The target is the FCP1 homology domain-containing protein from Asparagus officinalis.

Target sequence: MTLFLDLDETLVHSKTDPAPINYDFVVFPRIDGQIVPFYVLKRPGVDQFLKMAATKFEIVVFTAGLEEYASRVLDLLDPKGEVIAHRLYRDSCRQIGGKYVKDLSDLGRDLGRVAIVDDNPMSFSLQPENAVRVKPFVSDPEDEELKRVMEFLDVAVKFEDVRDAVKFFVGGVVGEPVG

Starting binder sequence: SIFRDLSRSQRRRAFRLLRRYERGEADESEIIDFFSYLMRLVFDFSEDSFDAREFFSTDSGRRFFESQLSALRRLRR

Folding the sequences together gives this model.
């Protein structure tokens, strides 16, 4: 099974200069010849979540962000390169109506064997049945969304088709997602 | 760069705004608003990640602004 993970507002939240009061690390991407500092705050539980999820799923980060920025953040989240199997950036997104959409259909994986976790419904609009939406992370130190996602993953491995696991987890059988 | 993925209409808007700015018919705040919009798209940022007035007042923000303005001028060709 493959788990696609959004980066910004899902695993981390980043701010530009001036430096915020609270952050875990800073990255210095070069963008059009200029160093632009980004101050990165990790979502509570992200390190343990990535470690545990990788024991059950192939982890692929899929972001609409620029590679120059996102690659540096991911290098610090996975410094040994042992957790994240693949990294997909903005050039892997499909542009529809001026929005970046994460199309899962041409990534070499069966749609019955993939899930995506993202805070932005537009990102997964082409395969909403494969998506577990999370609330956007900004700074809440009591955020527990990744714990909820880990509960989904523990259930999902028992299903033949992951889309049935998503329906079971999100909708509670016949319910609509709140949203 | 933040300009490579512009739609045709966004590209026309960018060049019209640049021309107005060069003629003194638009001020820097209009350029900052446009660059802020593009940065949010490029980095997939929420409004909480980026305060344009604060960012473009910093040394890194000013250097970035000038580099993007130069990049936009080069694309006009």

Every structure and every binding outcome described here was computed, not measured in a laboratory.

## Mutant 1: F45Y/S67N

The complex between the target and the F45Y/S67N mutant is predicted to bind far less tightly than the parent, here the starting design. In the parent, the binder's Phe45 sits in a loop and packs against the target's Phe38 and Tyr69, while Ser67, on helix 4, lies against the target's Gln34. The model finds no reliable placement for the mutant, so neither new side chain has contacts to read. Tyr45 would bring a polar hydroxyl to a largely aromatic contact, which may be part of the problem, but the two edits are not separated. The starting design remains the parent.

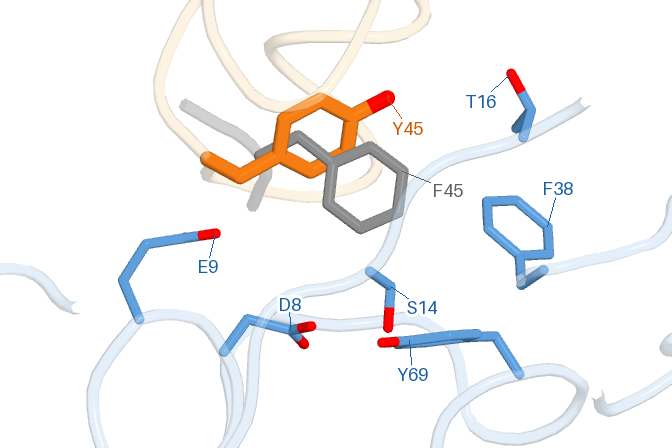
Close-up of F45Y, with the old side chain in gray, the new one in orange and target residues, including Phe38 and Tyr69, in blue. Here and below, any dashes link polar atoms that lie close in one sampled model; the discussion ignores those that don't recur across predictions.

## Mutant 2: V42L/F50L

Next to the parent, the V42L/F50L mutant is predicted to bind the target better. The binder's Val42, on helix 2, packs on the target's Leu66. Leu42 keeps that contact, and its backbone now hydrogen-bonds to the target's Arg90. In a loop, Phe50 packs on the target's Thr16, a contact that Leu50 does not hold steadily.

Elsewhere, the binder's Gln10 gains a hydrogen bond to the backbone of the target's Gly98, and the backbone of Ser46 gains one to Glu9. Ser49 loses a backbone pairing with Thr16, and Gln68 loses its hydrogen bond to Asp32. Leucine's slightly larger nonpolar side chain probably suits the contact with Leu66, though the pair shares the credit. This mutant becomes the parent.

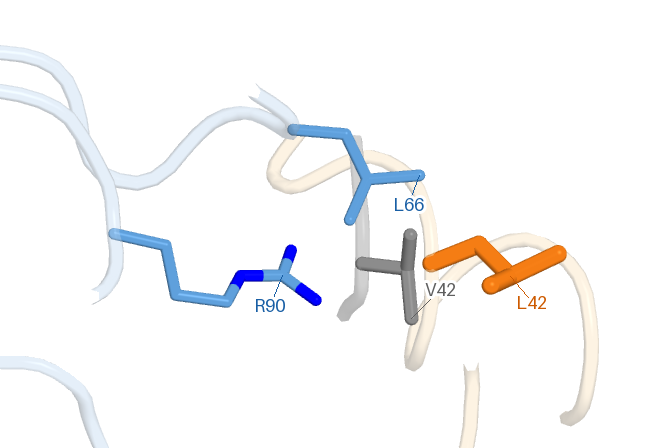
Close-up of V42L, with the target's Leu66 and Arg90.

## Mutant 3: S1N/D44L

At two loop positions, S1N/D44L in the binder is predicted to weaken binding to the target greatly. Ser1 makes only marginal contact with the target's Asp32. Asp44 packs on the target's Ala64 and also lies close to Asp6, another negative charge. Removing that like charge might look helpful, yet the mutant has no dependable modelled pose. Perhaps a larger, nonpolar side chain is poorly tolerated at position 44, but S1N changes at the same time and the contacts cannot settle the matter. The parent stays as it was.

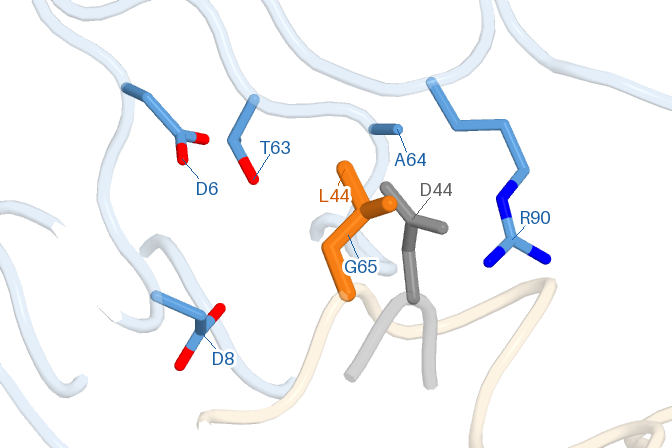
Close-up of D44L, with the mutant laid onto the earlier design's pose and target residues including Asp6 and Ala64.

## Mutant 4: F55N

The complex between the target and the F55N mutant is predicted to bind far less tightly than the parent. Phe55 is on the binder's helix 3, where its ring packs on the target's Thr16, Asp17 and Val36. With Asn55, the model no longer commits to a way of docking. The likely reason is that asparagine is smaller and polar, so it cannot replace the broad nonpolar surface of phenylalanine. This edit stands alone, so the predicted loss belongs to position 55. The parent is unchanged.

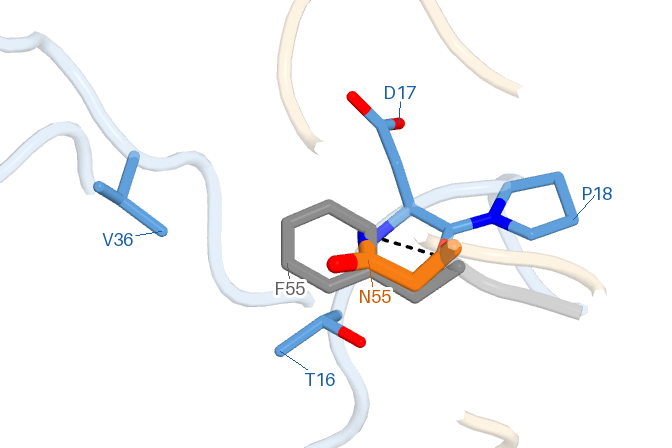
Close-up of F55N, with the target's Thr16, Asp17, Pro18 and Val36.

## Mutant 5: I2L

Next to the parent, the I2L mutant is predicted to bind the target about equally well. Ile2, in a loop near the binder's start, packs on the target's Asp32. Leu2 packs on the target's Leu66 instead, and the binder's Gln68 regains a hydrogen bond to Asp32. Isoleucine and leucine are both nonpolar and alike in size, which probably explains why the exchange costs little. With no predicted gain, the edit is not carried forward.

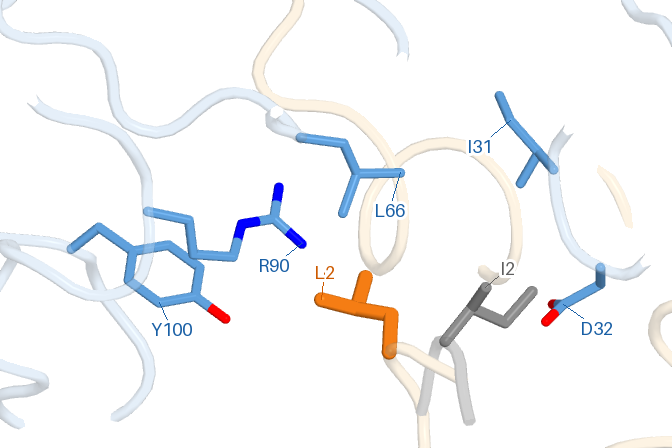
Close-up of I2L, with target residues including Asp32 and Leu66.

## Mutant 6: F55L/S60H

On helices 3 and 4, F55L/S60H in the binder is predicted to weaken binding to the target greatly. The parent's Phe55 packs on the target's Thr16, Asp17 and Val36, and its Ser60 hydrogen-bonds to Asp17. Both edits therefore touch the surroundings of the same target aspartate. No trustworthy pose emerges for the mutant, so the fate of these contacts is unknown. Leu55 is nonpolar but lacks an aromatic ring, and His60 is much bulkier than serine. Either change could be responsible. The parent stays in place.

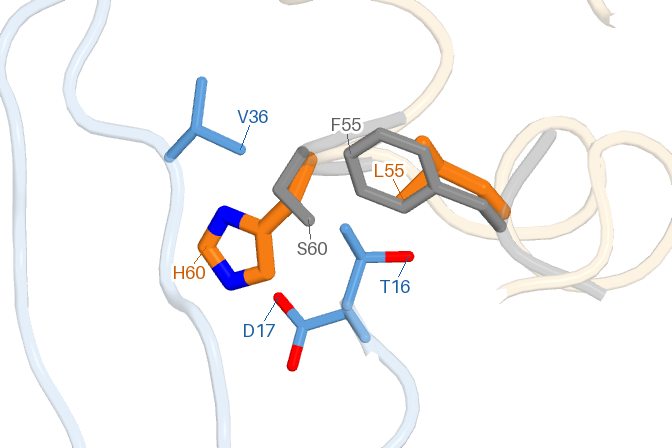
Close-up of F55L and S60H, with the mutant laid onto the earlier design's pose and the target's Thr16, Asp17 and Val36.

## Mutant 7: S49Y

The complex between the target and the S49Y mutant is predicted to bind far less tightly than the parent. Ser49, in a loop, hydrogen-bonds to the target's Glu9. Tyr49 has no lasting contact with the target, and the whole binder shifts in the model. Other contacts go with it: Gln10 with the backbone of Gly98, Phe43 with Leu66, and Glu54 with Pro18. Tyrosine also carries a hydroxyl, so polarity alone is not the issue. Its far greater size is the more likely cause. The parent is kept.

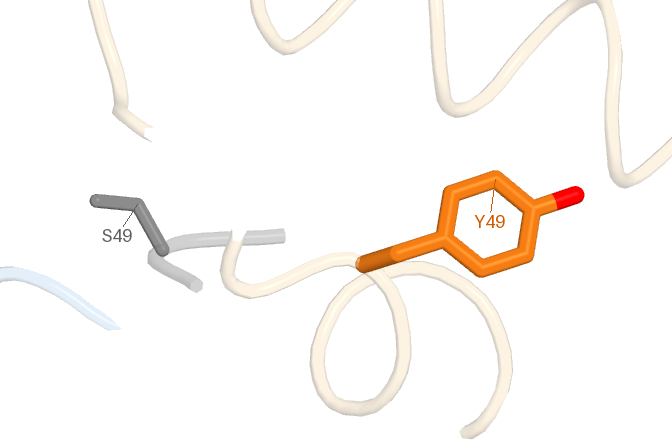
Close-up of S49Y, with the old binder laid onto the new pose and no target residue close enough to be drawn.

## Mutant 8: E66R

Next to the parent, the E66R mutant is predicted to bind the target better. Position 66 is on the binder's helix 4, and neither Glu66 nor Arg66 holds a steady contact with the target. The visible change is next door, where Ser67 gains hydrogen bonds to both the side chain and the backbone of the target's Asp32. Exchanging a negative charge for a positive one may help helix 4 sit near this acidic residue, although Arg66 itself is not seen to touch it. The mutant is the new parent.

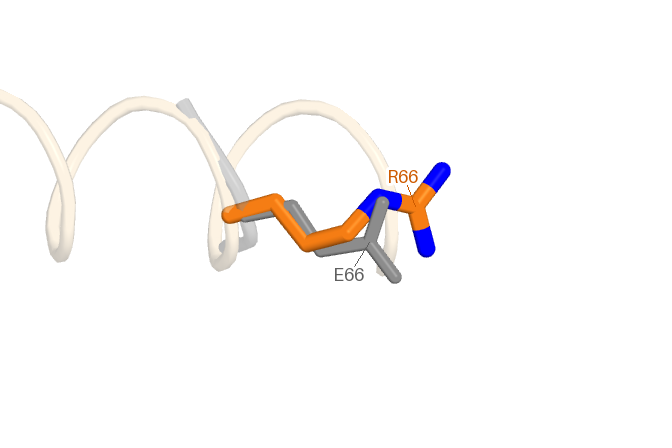
Close-up of E66R, with no target residue close enough to be drawn.

## Mutant 9: R74Q

Further along helix 4, R74Q in the binder is predicted to weaken binding to the target. In the parent, Arg74 forms a salt bridge with the target's Asp32. Gln74 makes no steady contact. Ser67 also loses its hydrogen bond to the backbone of Asp32, and Ser46 loses both its packing and its backbone hydrogen bond with Glu9. The simplest explanation is charge: glutamine is polar but neutral, so it cannot form the salt bridge. The predicted loss is plain, though smaller than those at Phe55. The parent stays.

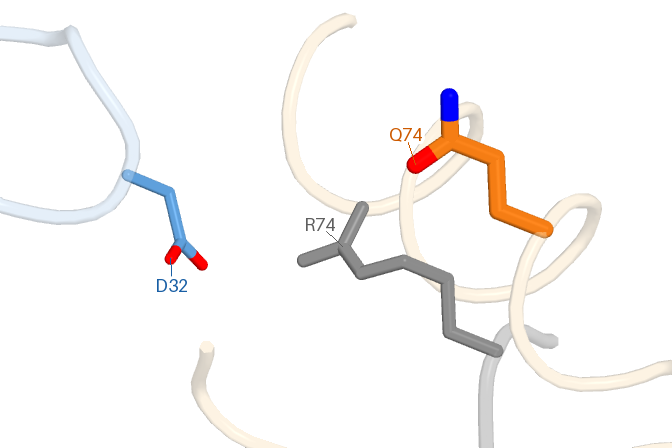
Close-up of R74Q, with the target's Asp32.

## Mutant 10: L50F

The complex between the target and the L50F mutant is predicted to bind about as tightly as the parent. This edit restores the starting residue in the loop. Leu50 has no steady contact, whereas Phe50 packs on the target's Thr16 again. Ile2 also gains packing on Ile31, and the backbone of Ser7 gains a hydrogen bond to Gln95, while Ser46 loses its packing on Glu9. The regained aromatic contact seems to add little. This hints that F50L was not the main source of the gain it shared with V42L, though V42L was never tried alone. The parent keeps Leu50.

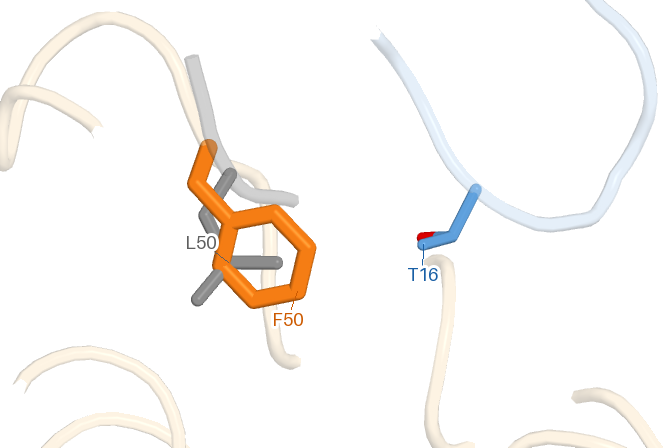
Close-up of L50F, with the target's Thr16.

## Mutant 11: F55I

Next to the parent, the F55I mutant is predicted to bind the target far worse. Phe55 on helix 3 packs on the target's Thr16, Asp17 and Val36, but Ile55 reaches only Thr16. On helix 4, Ser67 loses its hydrogen bonds to the side chain and backbone of Asp32. Isoleucine is nonpolar, so hydrophobicity alone does not appear to be enough here. The smaller side chain, without an aromatic ring, probably leaves part of the surface uncovered. The parent is not replaced.

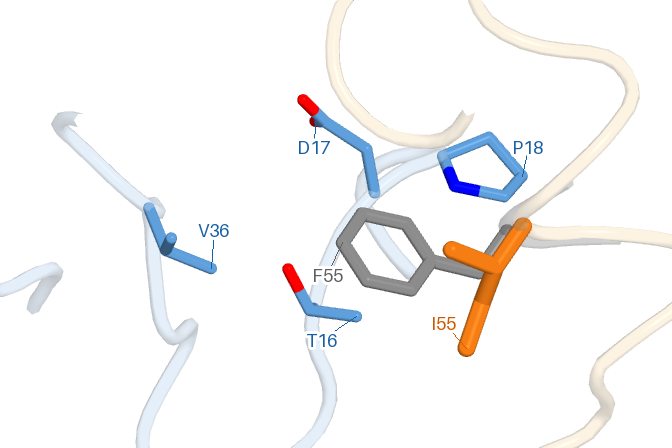
Close-up of F55I, with the target's Thr16, Asp17, Pro18 and Val36.

## Mutant 12: M39I

On helix 2, M39I in the binder is predicted to weaken binding to the target greatly. Met39 only grazes the target's Thr16, and Ile39 has no steady contact. The rest of the interface is rearranged. The backbone of Ile2 gains a hydrogen bond to Asp32, Asp5 gains a salt bridge with Arg90, and Leu42 pairs with Leu66 through backbone atoms. Against these, Gln10 loses the backbone of Gly98, and Ser67 loses both hydrogen bonds to Asp32. This mixed tally does not explain so large a predicted drop. The parent remains.

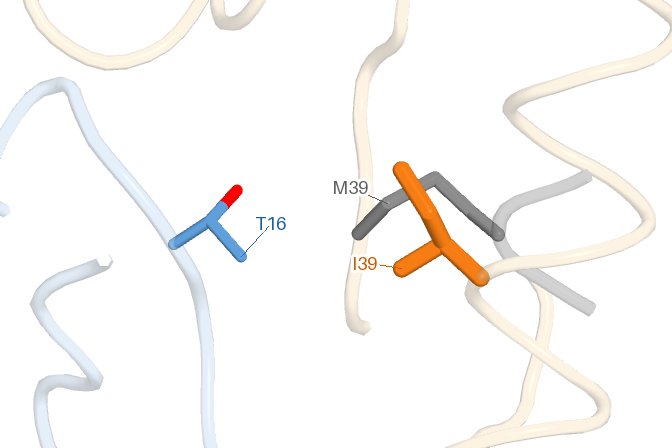
Close-up of M39I, with the target's Thr16.

## Mutant 13: E54F

The complex between the target and the E54F mutant is predicted to bind far less tightly than the parent. Glu54, on helix 3, packs on the target's Pro18. Phenylalanine could in principle pack on a proline too, but the model gives no pose for the mutant that can be relied on. The contacts therefore offer no direct explanation. Phe54 is bulkier than glutamate and uncharged, and one or both differences may matter. The parent still has Glu54.

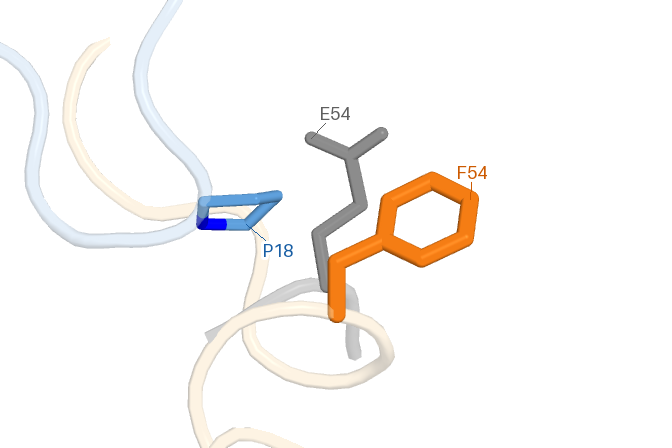
Close-up of E54F, with the target's Pro18.

## Mutant 14: M39E

Next to the parent, the M39E mutant is predicted to bind the target far worse. It revisits the helix 2 position where Met39 lies at the edge of contact with the target's Thr16. With Glu39, the modelled placement becomes too uncertain to interpret. Glutamate puts a negative charge where methionine has a long nonpolar side chain. Since isoleucine, which is nonpolar but shorter, is also predicted to fail here, methionine's combination of length and nonpolar character may be what counts. The parent is retained.

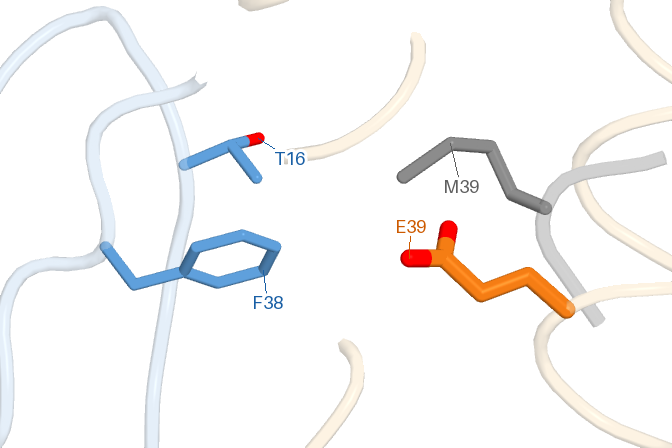
Close-up of M39E, with the mutant laid onto the earlier design's pose and the target's Thr16 and Phe38.

## Mutant 15: Q68L

On helix 4, Q68L in the binder is predicted to strengthen binding to the target. Gln68 hydrogen-bonds to the target's Asp32 in the starting design, but in the present parent it has no steady contact. Leu68 has none either, and no other contact is seen to change. The interface therefore does not explain the gain. An effect within the binder itself is possible, but nothing here shows it. The mutant becomes the parent.

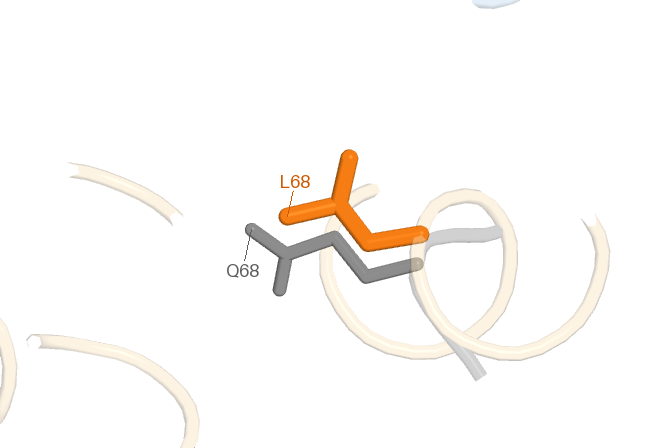
Close-up of Q68L, with no target residue close enough to be drawn.

## Mutant 16: D44W/E54F

The complex between the target and the D44W/E54F mutant is predicted to bind far less tightly than the parent. Asp44 packs on the target's Ala64, near the like charge of Asp6. Trp44 packs on Ala64, Lys99 and Tyr100. On helix 3, Glu54 packs on Pro18, and Phe54 packs on both Asp17 and Pro18.

Ser49 exchanges its hydrogen bond to Glu9 for one to the backbone of Ser14 and a backbone pairing with Thr16. Phe64 gains packing on Gln34, but Phe55 loses Thr16 and Thr58 loses Asp17. The new side chains touch more of the target, yet the prediction falls sharply. Their bulk may disturb the neighboring fit. E54F is also predicted to fail alone, so the share due to D44W is unknown. The parent is unchanged.

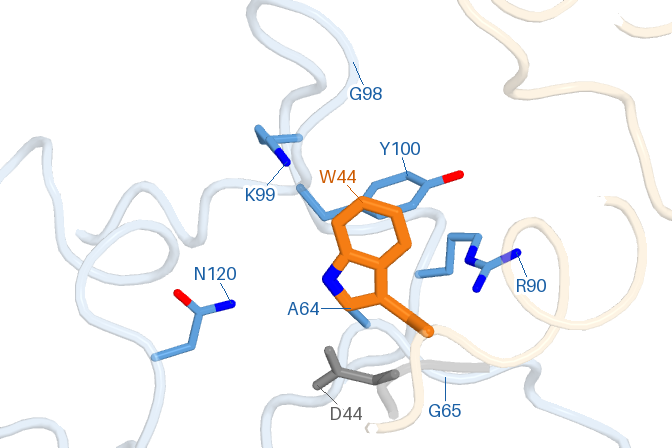
Close-up of D44W, with target residues including Ala64, Lys99 and Tyr100.

## The best design

The best design is the parent left standing after the last mutant. It carries V42L/F50L/E66R/Q68L and is predicted to bind far better than the starting design.

Final binder sequence: SIFRDLSRSQRRRAFRLLRRYERGEADESEIIDFFSYLMRLLFDFSEDSLDAREFFSTDSGRRFFRSLLSALRRLRR

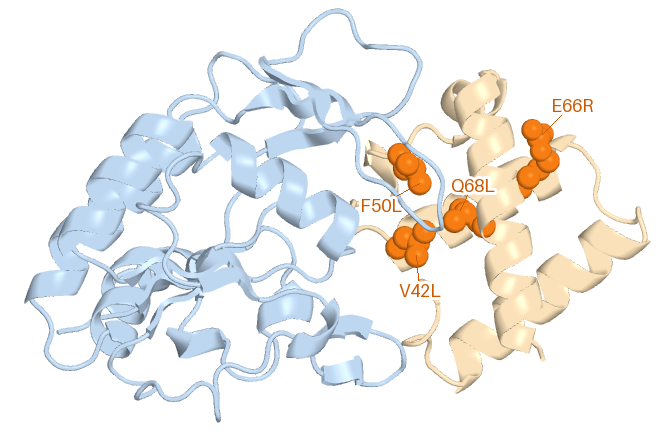
The whole final complex, with the target in pale blue, the binder in pale orange and the side chains that differ from the start as orange spheres.

## What this target wants from a binder

The predictions favor a nonpolar, largely aromatic core. The binder's Phe43 and Phe45 pack on the target's Phe38 and Tyr69, Phe64 covers Ile31 and Val36, and Leu42 meets Leu66. Phe43 and Phe64 were never varied, so their importance is inferred from contacts alone. Phe55 has the clearest case: asparagine and isoleucine are each predicted to fail there, and leucine fails alongside S60H. That position calls for a large aromatic side chain.

Around this core, polar and positively charged groups suit the target's acidic residues. Arg74 should keep its charge for Asp32, with Ser67 hydrogen-bonding beside it. Arg66 is favored over glutamate without direct contact. Ser49 and Ser60 serve Glu9 and Asp17, and the tested tyrosine at 49 argues for a small residue there.

The predictions advise against replacing Met39 with isoleucine or glutamate, or Glu54 with phenylalanine. Asp44 is best left alone, with some doubt, because both of its replacements came with other edits. Positions 2 and 50 tolerate exchanges between similar or nonpolar residues. Leu68 is favored for reasons the contacts do not reveal. Above all, added contact is no guarantee of a better prediction: a new side chain must also leave the surrounding interface intact.